The target is an N-acetyltransferase domain-containing protein, modelled here from a sequence that may be only one of its domains: MISYTIRQGRAGDAAALASVEAECFPAAEAATAEEIGERLSVYPTHFLLLYRDGKLAGFIDGMVTDEKDLRDEMYEKASLHNEKGAWQMIFGLNTIPPFRREGCAGRLIEAFKKQAKEEGRKGMVLTCKDRLVHYYARFGFENEGVSTSTHGHVVWYQMRLTF
The starting design, a minibinder of 65 residues, has this sequence: RRIYKNFFPDAYADVLFDFLVKEKGVPEEEVLAVLRSESFFELFEKYIEEGEEAAYELLKEILRR

Backbone model:
């Protein structure tokens, strides 16, 4: 029987999470241990780490804010985190390749949702490509239309799950 | 960097699996092997840039190796 466990992040997790990033993306695209460490120094409890049979399989992360809309600056400035904020943003959701198609992403999303609800947040916000709108709708996210994000000259859609 | 913009490769793997297996009839284990390999990056980017049919054509090339 496969065992899945989830725990919050700690400052010491930066190297392990960077290793997950390196398995999920080309080296030029993956976040570094230093970049992940900066986020962990500010909002470690808003990283959830999934272990599969004791191996780190993936993680989900994002800051908390009172701003309603996810902005590109939030990816770059961990100091924008406001622990008293109403909205849990979602920035990253990664599972290492060998464990794809085991429902790991769903486990992480549901755990983040449970945590945000217990913390009294109003909901969660992410942006995604149009091709993923239907996918996130299955978790209760609703499409709010085109985001103000300008990353990559790509149209991004903002999605919101309201509790 | 693209990955900090909420790209979610795992979600794309799920979407691609459904399309390739259910709509194109590719054997499930062949699709899984590609989705769990480094070839996924090439397939994922093809899908993003050019869409489902282009991704299917690329998958067929990958499987012929």
């Amino acid at each position: 029987m496969i065992s899945y466990t989830i725990r919050q992040g700690r400052a010491g997790d930066a190297a392990a999470l960077a290793s997950v990033e390196a398995e999920c993306f080309p080296a030029a695209e993956a976040a570094t241990a230093e970049e992940i460490g900066e986020r962990l120094s500010v909002y470690p409890t808003h990283f959830l780490l999934l272990y599969r049979d004791g191996k780190l399989a993936g993680f989900i992360d994002g800051m908390v804010t009172d701003e309603k809309d996810l902005r590109d600056e939030m990816y770059e400035k961990a100091s924008l985190h406001n622990e008293k904020g109403a909205w849990q943003m979602i920035f990253g959701l990664n599972t290492i390749p060998p464990f794809r198609r085991e429902g790991c992403a769903g486990r992480l999303i549901e755990a983040f949702k449970k945590q945000a609800k217990e913390e009294g947040r109003k909901g969660m916000v992410l942006t995604c490509k149009d091709r993923l709108v239907h996918y996130y709708a299955r978790f209760g996210f609703e499409n709010e239309g085109v985001s103000t994000s300008t990353h990559g000259h790509v149209v991004w859609y903002q999605m919101r799950l309201t509790f | 960097r693209r990955i900090y913009k909420n790209f979610f490769p795992d979600a794309y793997a799920d979407v691609l699996f459904d399309f390739l297996v259910k709509e194109k009839g590719v054997p499930e284990e062949e699709v899984l092997a590609v989705l769990r390999s480094e070839s996924f990056f090439e397939l994922f980017e093809k899908y993003i840039e050019e869409g489902e049919e282009a991704a299917y054509e690329l998958l067929k090339e990958i499987l012929r190796r």
Nobody has measured the binding described here; the structures and the outcomes alike are computed predictions.

The first round joins two substitutions on the binder's second helix, L32M + R36E. In the starting design, L32 lies against the target's R101, while R36 rests on P97 and P98 and its side chain hydrogen-bonds to the backbone of R100. Against the target, the L32M + R36E variant is predicted to perform worse than the running best, which remains the starting design. Neither new side chain settles into a reliable position in the model. Glutamate reverses the charge of arginine, which may cost the contact with the R100 backbone, but the two changes cannot be judged separately.

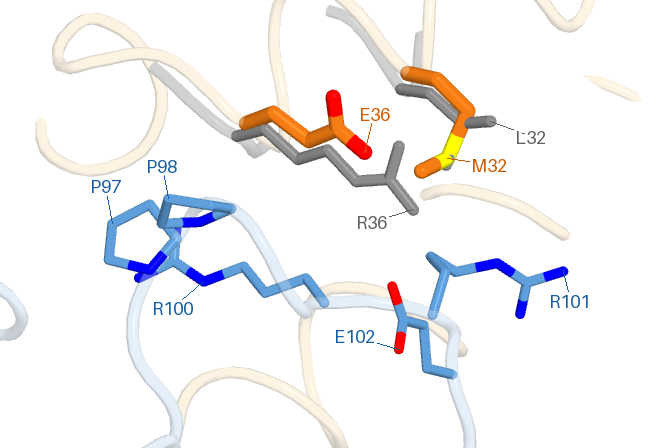
Close-up of L32M + R36E near the target's P97, P98, R100 and R101, with the old side chains in gray, the new ones in orange and the target's residues in blue. The close-ups each come from a single predicted structure, whose polar contacts are dashed; the description keeps to bonds found in a majority of the models.

The next round makes one substitution in the binder's N-terminal loop, K5R. K5 lies against the target's Y75 and H151. Against the target, K5R makes for an essentially unchanged binder, by prediction, and the running best stays as it was. R5 keeps both neighbors and adds a salt bridge with the target's E76. Since lysine and arginine carry the same positive charge, the exchange is a mild one, and the added salt bridge brings no visible gain in this setting.

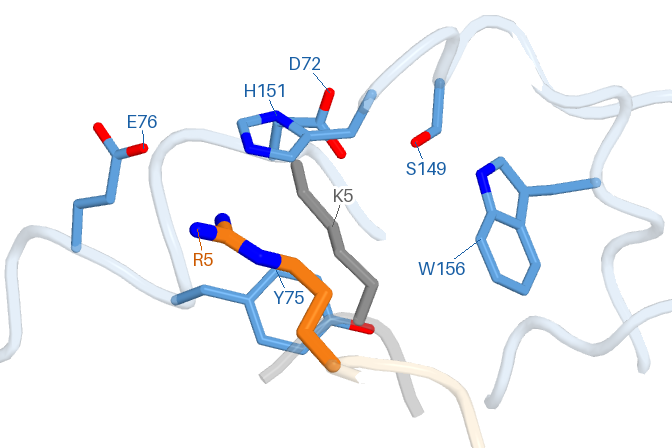
Close-up of K5R with the target's Y75, E76 and H151.

Y12F + R36D comes next, pairing a change on the first helix with another acid at position 36. Y12 packs against the target's K129 and L132; R36 still holds P97, P98 and the R100 backbone. In the Y12F + R36D variant, the predicted interaction with the target is greatly weakened, so the pair is dropped. The model gives neither F12 nor D36 a dependable placement. Phenylalanine lacks tyrosine's hydroxyl and aspartate lacks arginine's positive charge and length; either loss could matter, and this round does not say which does.

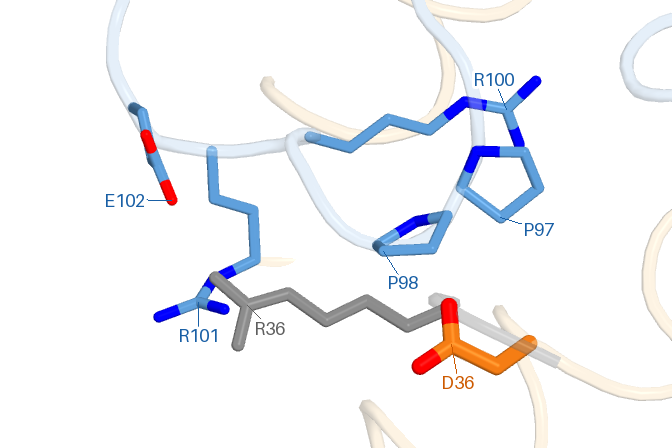
Close-up of R36D with the target's P97, P98, R100 and R101.

D10E lengthens an acidic side chain at the start of the first helix. D10 touches the target's N94 and T95, hydrogen-bonds to T95 through both its side chain and its backbone partner, and forms a salt bridge with R100. With D10E, this binder is predicted to grip the target about the same, and the running best does not change. E10 still hydrogen-bonds to T95 but now also reaches the backbone of C104 and A105, while the R100 salt bridge disappears. The likely reading is an even trade: the charge is kept, and the longer chain swaps one set of partners for another.

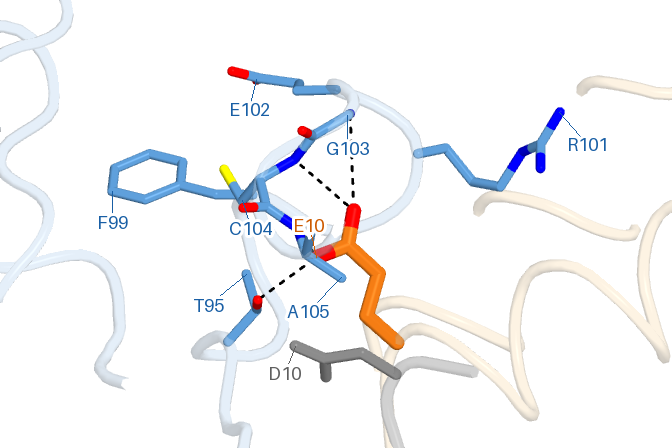
Close-up of D10E with the target's T95, C104 and A105.

F8R puts a charged side chain in place of an aromatic one in the N-terminal loop. F8 sits among the target's I90, G92, L93 and Y136. It would seem that F8R leaves predicted affinity for the target higher, and it becomes the running best. R8 gives up that packing and hydrogen-bonds to the backbone of F91 and T127. Arginine can form several hydrogen bonds where phenylalanine's side chain can form none, which probably suits a spot lined with exposed backbone.

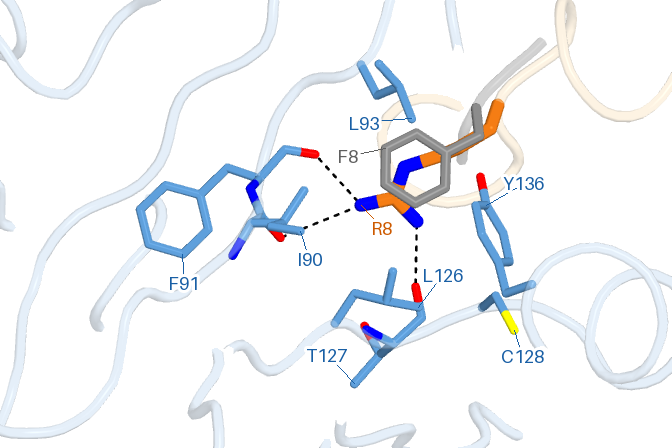
Close-up of F8R with the target's I90, F91, L93, T127 and Y136.

On this new background, Y4R + R36Y changes the N-terminal loop and the second helix together. Y4 now packs against the target's F25, P26 and E29, and R36 contacts P97 and P98 while hydrogen-bonding to the backbone of P98 and R100. Relative to the running best, Y4R + R36Y probably binds far worse, according to the prediction, and F8R is kept without it. Neither replacement finds a trustworthy position. The pair removes an aromatic side chain from one patch and a positive charge from another, so the blame cannot be divided.

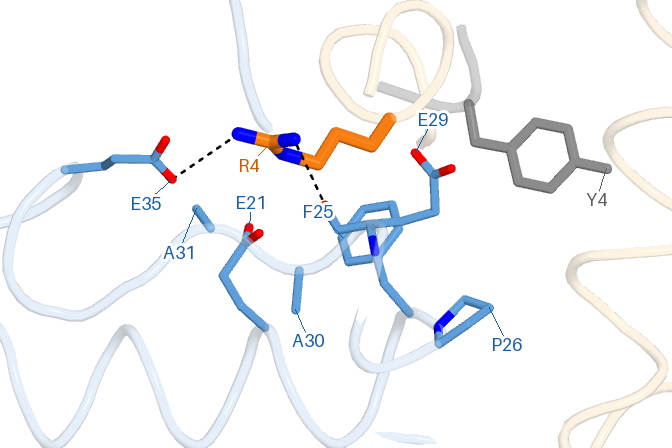
Close-up of Y4R with the target's F25, P26 and E29.

Y12L tests position 12 by itself. Y12 packs here against the target's R131 and L132. Against the target, the Y12L variant is predicted to perform worse than the running best, and it is set aside. L12 makes only marginal contact with L132, although the binder's R8 gains contact with that same residue and A11 with Y136. Leucine is greasy but smaller than tyrosine and not aromatic, so it probably covers less of this surface.

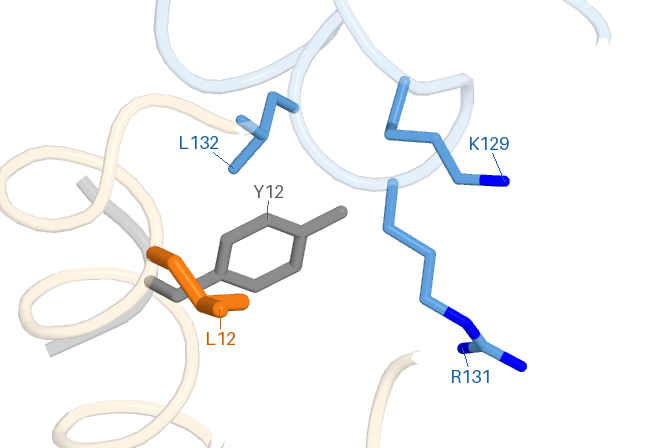
Close-up of Y12L with the target's R131 and L132.

R36I likewise isolates position 36. R36 still packs on the target's P97 and P98 and hydrogen-bonds to the backbone of P98 and R100. Against the target, R36I makes for a much worse binder, by prediction, and the running best stands. I36 keeps only the contact with P97. Isoleucine's side chain cannot hydrogen-bond at all, so the loss of arginine's polar contacts is the likely reason; greasy contact with a proline does not appear to make up for it.

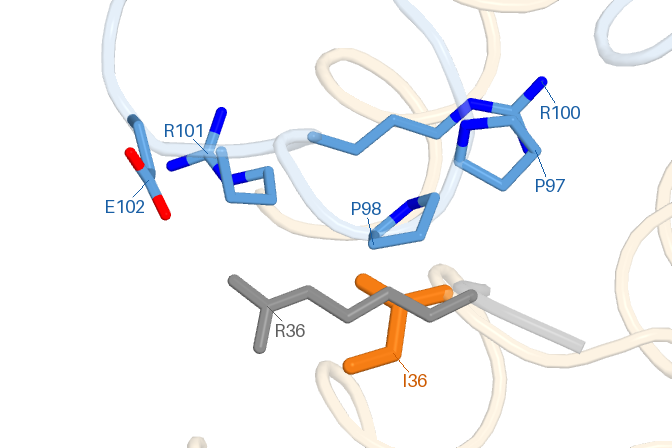
Close-up of R36I with the target's P97, P98 and R100.

K5R returns, this time with R8 already in place. K5 now sits near the target's R39, a residue of like charge. In the K5R variant, the predicted interaction with the target is strengthened by a large margin, and K5R joins F8R in the running best. R5 remains close to R39 but forms a salt bridge with the target's E21, packs on F25 and gains a backbone hydrogen bond to E29. The binder's D10 also gains a salt bridge with R100. The same exchange made no clear difference earlier, so its value seems to depend on its surroundings.

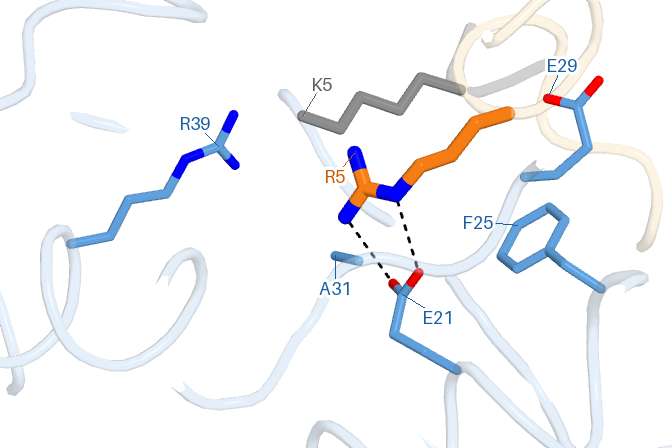
Close-up of K5R with the target's E21, F25, E29 and R39.

F7W enlarges an aromatic residue in the loop. F7 packs against the target's K129, V154 and W156. With F7W, this binder is predicted to grip the target worse, and F7 is retained. W7 loses all three neighbors and merely grazes L132, while R5 gives up its salt bridge with E21 and its contact with F25. The larger ring system may simply not fit the space phenylalanine occupied.

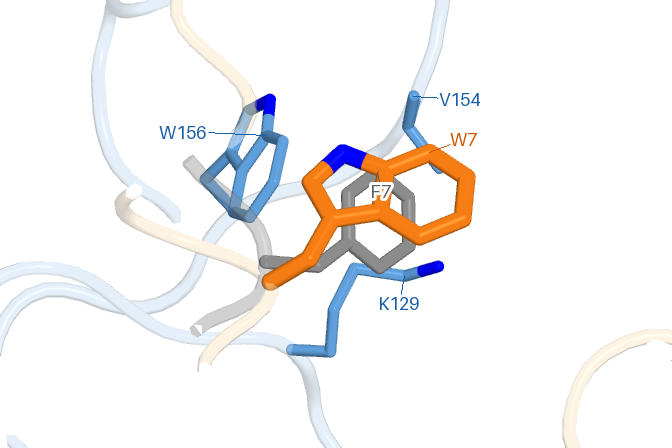
Close-up of F7W with the target's K129, V154 and W156.

Y47E exchanges an aromatic residue on the third helix for an acid. Y47 packs on the target's R131. It would seem that Y47E leaves predicted affinity for the target far lower, so the running best is unchanged. E47 still touches R131 and even forms a salt bridge with it, as opposite charges should. The local contacts therefore don't explain the drop; farther away, R2 and R5 each lose a hydrogen bond to the target.

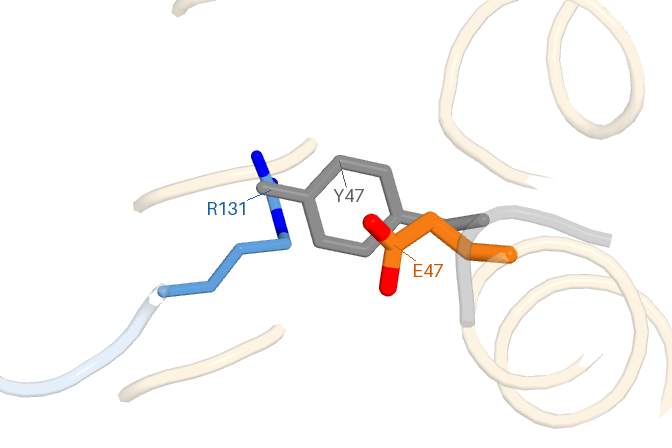
Close-up of Y47E with the target's R131.

Y12D brings an acid to position 12, where the tyrosine now packs on the target's L132. Relative to the running best, Y12D probably binds far worse, by prediction, and it is not carried forward. D12 keeps contact with L132 and forms a salt bridge with R131, yet the binder shifts on the target, and Y4 and R5 lose their backbone hydrogen bonds to E29. The new charge pair apparently does not repay the loss of the aromatic ring.

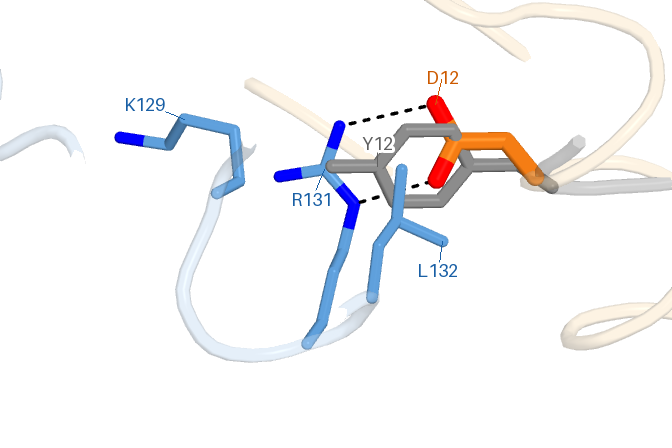
Close-up of Y12D with the target's K129, R131 and L132.

Y12W keeps position 12 aromatic but makes it larger. Y12 still rests on the target's L132. Against the target, the Y12W variant is predicted to perform worse than the running best, and Y12 stays. W12 actually touches more of the target, packing on K129, R131 and L132. Meanwhile R5 loses its salt bridge with E21 and its contact with F25, so the extra bulk may be gained at the expense of the neighboring loop.

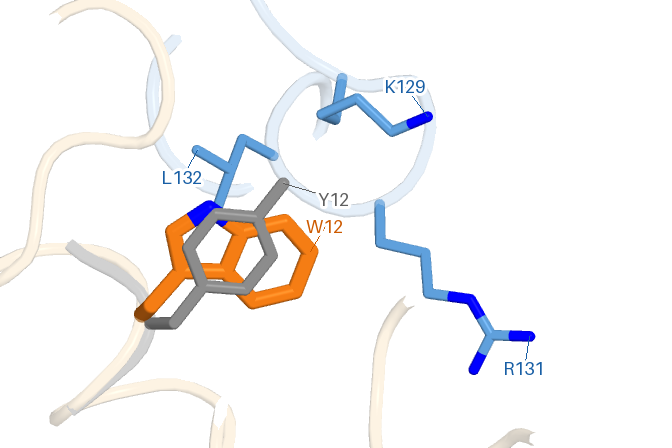
Close-up of Y12W with the target's K129, R131 and L132.

L16Q + I48V changes the first and third helices at once. Neither L16 nor I48 has a steady contact with the target. Against the target, L16Q + I48V makes for a better binder, by prediction, and both substitutions enter the running best. Q16 still has no steady contact, whereas V48 packs on the target's K129 and V154. The binder also shifts: R5 leaves E21 and F25 for Y75, and N6 gains a hydrogen bond to Y75. Valine's greasy contact with V154 is plausible as a contribution, but the two changes were never separated.

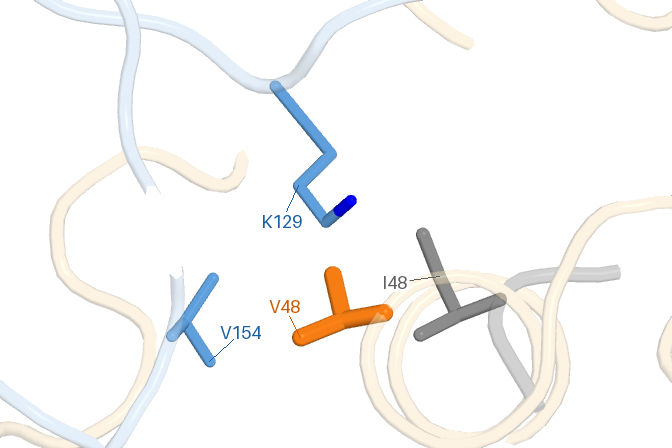
Close-up of I48V with the target's K129 and V154.

F19D places an acid on the first helix where F19 only grazes the target's R131. In the F19D variant, the predicted interaction with the target is greatly weakened, and the running best is kept. D19 has no settled position, despite the opposite charge nearby. So slight an original contact cannot explain so large a loss; a charge in place of a greasy ring may instead disturb the binder itself.

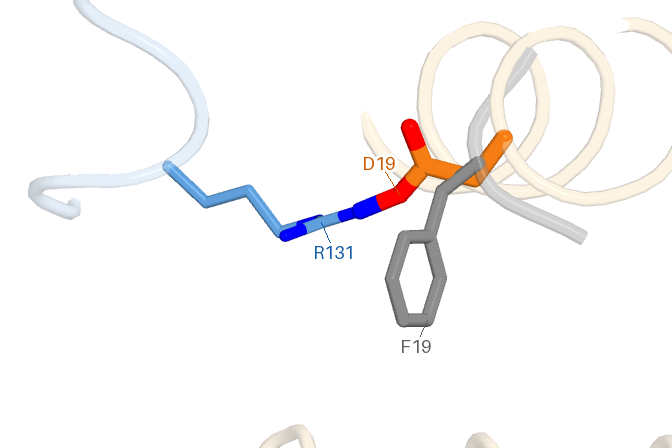
Close-up of F19D with the target's R131.

F7K + F40H replaces two aromatic residues, one in the loop and one on the third helix. F7 now packs on the target's F25, and F40 lightly touches R100. With F7K + F40H, this binder is predicted to grip the target far worse, and the running best stands. K7 forms a salt bridge with E29, and H40 hydrogen-bonds to R100 and the backbone of E23 while packing on C24 and P97. Yet the binder shifts, I3 loses its contacts with E29 and G152, and R8 loses a hydrogen bond to the backbone of I90. The new polar contacts seem not to offset what is lost, though neither substitution can be blamed alone.

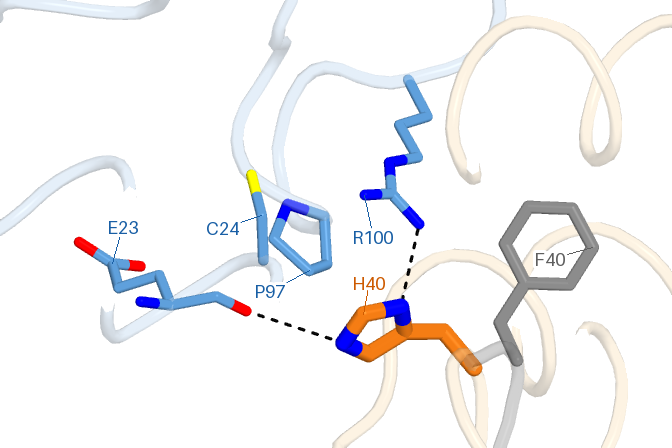
Close-up of F40H with the target's E23, C24, P97 and R100.

The overall best is therefore the starting design with F8R, K5R and L16Q + I48V, predicted to bind far better than the start: RRIYRNFRPDAYADVQFDFLVKEKGVPEEEVLAVLRSESFFELFEKYVEEGEEAAYELLKEILRR

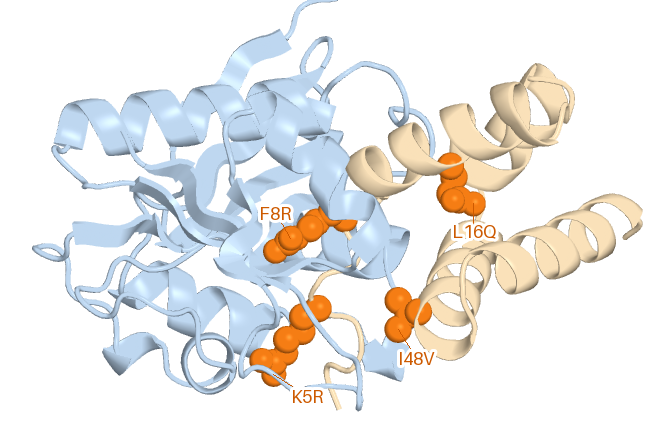
The whole final complex, with the target in pale blue, the binder in pale orange and the side chains that differ from the start as orange spheres.

What this target wants from a binder, as far as the predictions favor anything, is a positively charged N-terminal loop backed by well-chosen aromatic residues. Position 8 favors arginine, whose side chain in the final model hydrogen-bonds to the backbone of I90, F91 and T127 and to Y136. Position 5 favors arginine over lysine once R8 is present; it ends in a salt bridge with E76. Position 7 favors phenylalanine: tryptophan is predicted to be worse, and lysine fails in company with F40H.

On the helices, position 12 favors tyrosine. Leucine, aspartate and tryptophan each lose ground alone, and phenylalanine does so beside R36D. Position 36 favors arginine, which holds P97 and the R100 backbone; isoleucine is far worse alone, and the acids and tyrosine fail only in pairs. Position 47 favors tyrosine, which reaches K129, D130 and R131. Position 10 accepts either acid. Valine at 48 looks useful, but its share of the gain is not separable from that of Q16.

The thing to avoid is trading an aromatic residue for an acid merely because an arginine lies nearby. At positions 12 and 47 the expected salt bridge with R131 forms, and predicted binding still falls sharply; at position 19 it falls without one. A new contact is worth having only if the rest of the interface stays in place.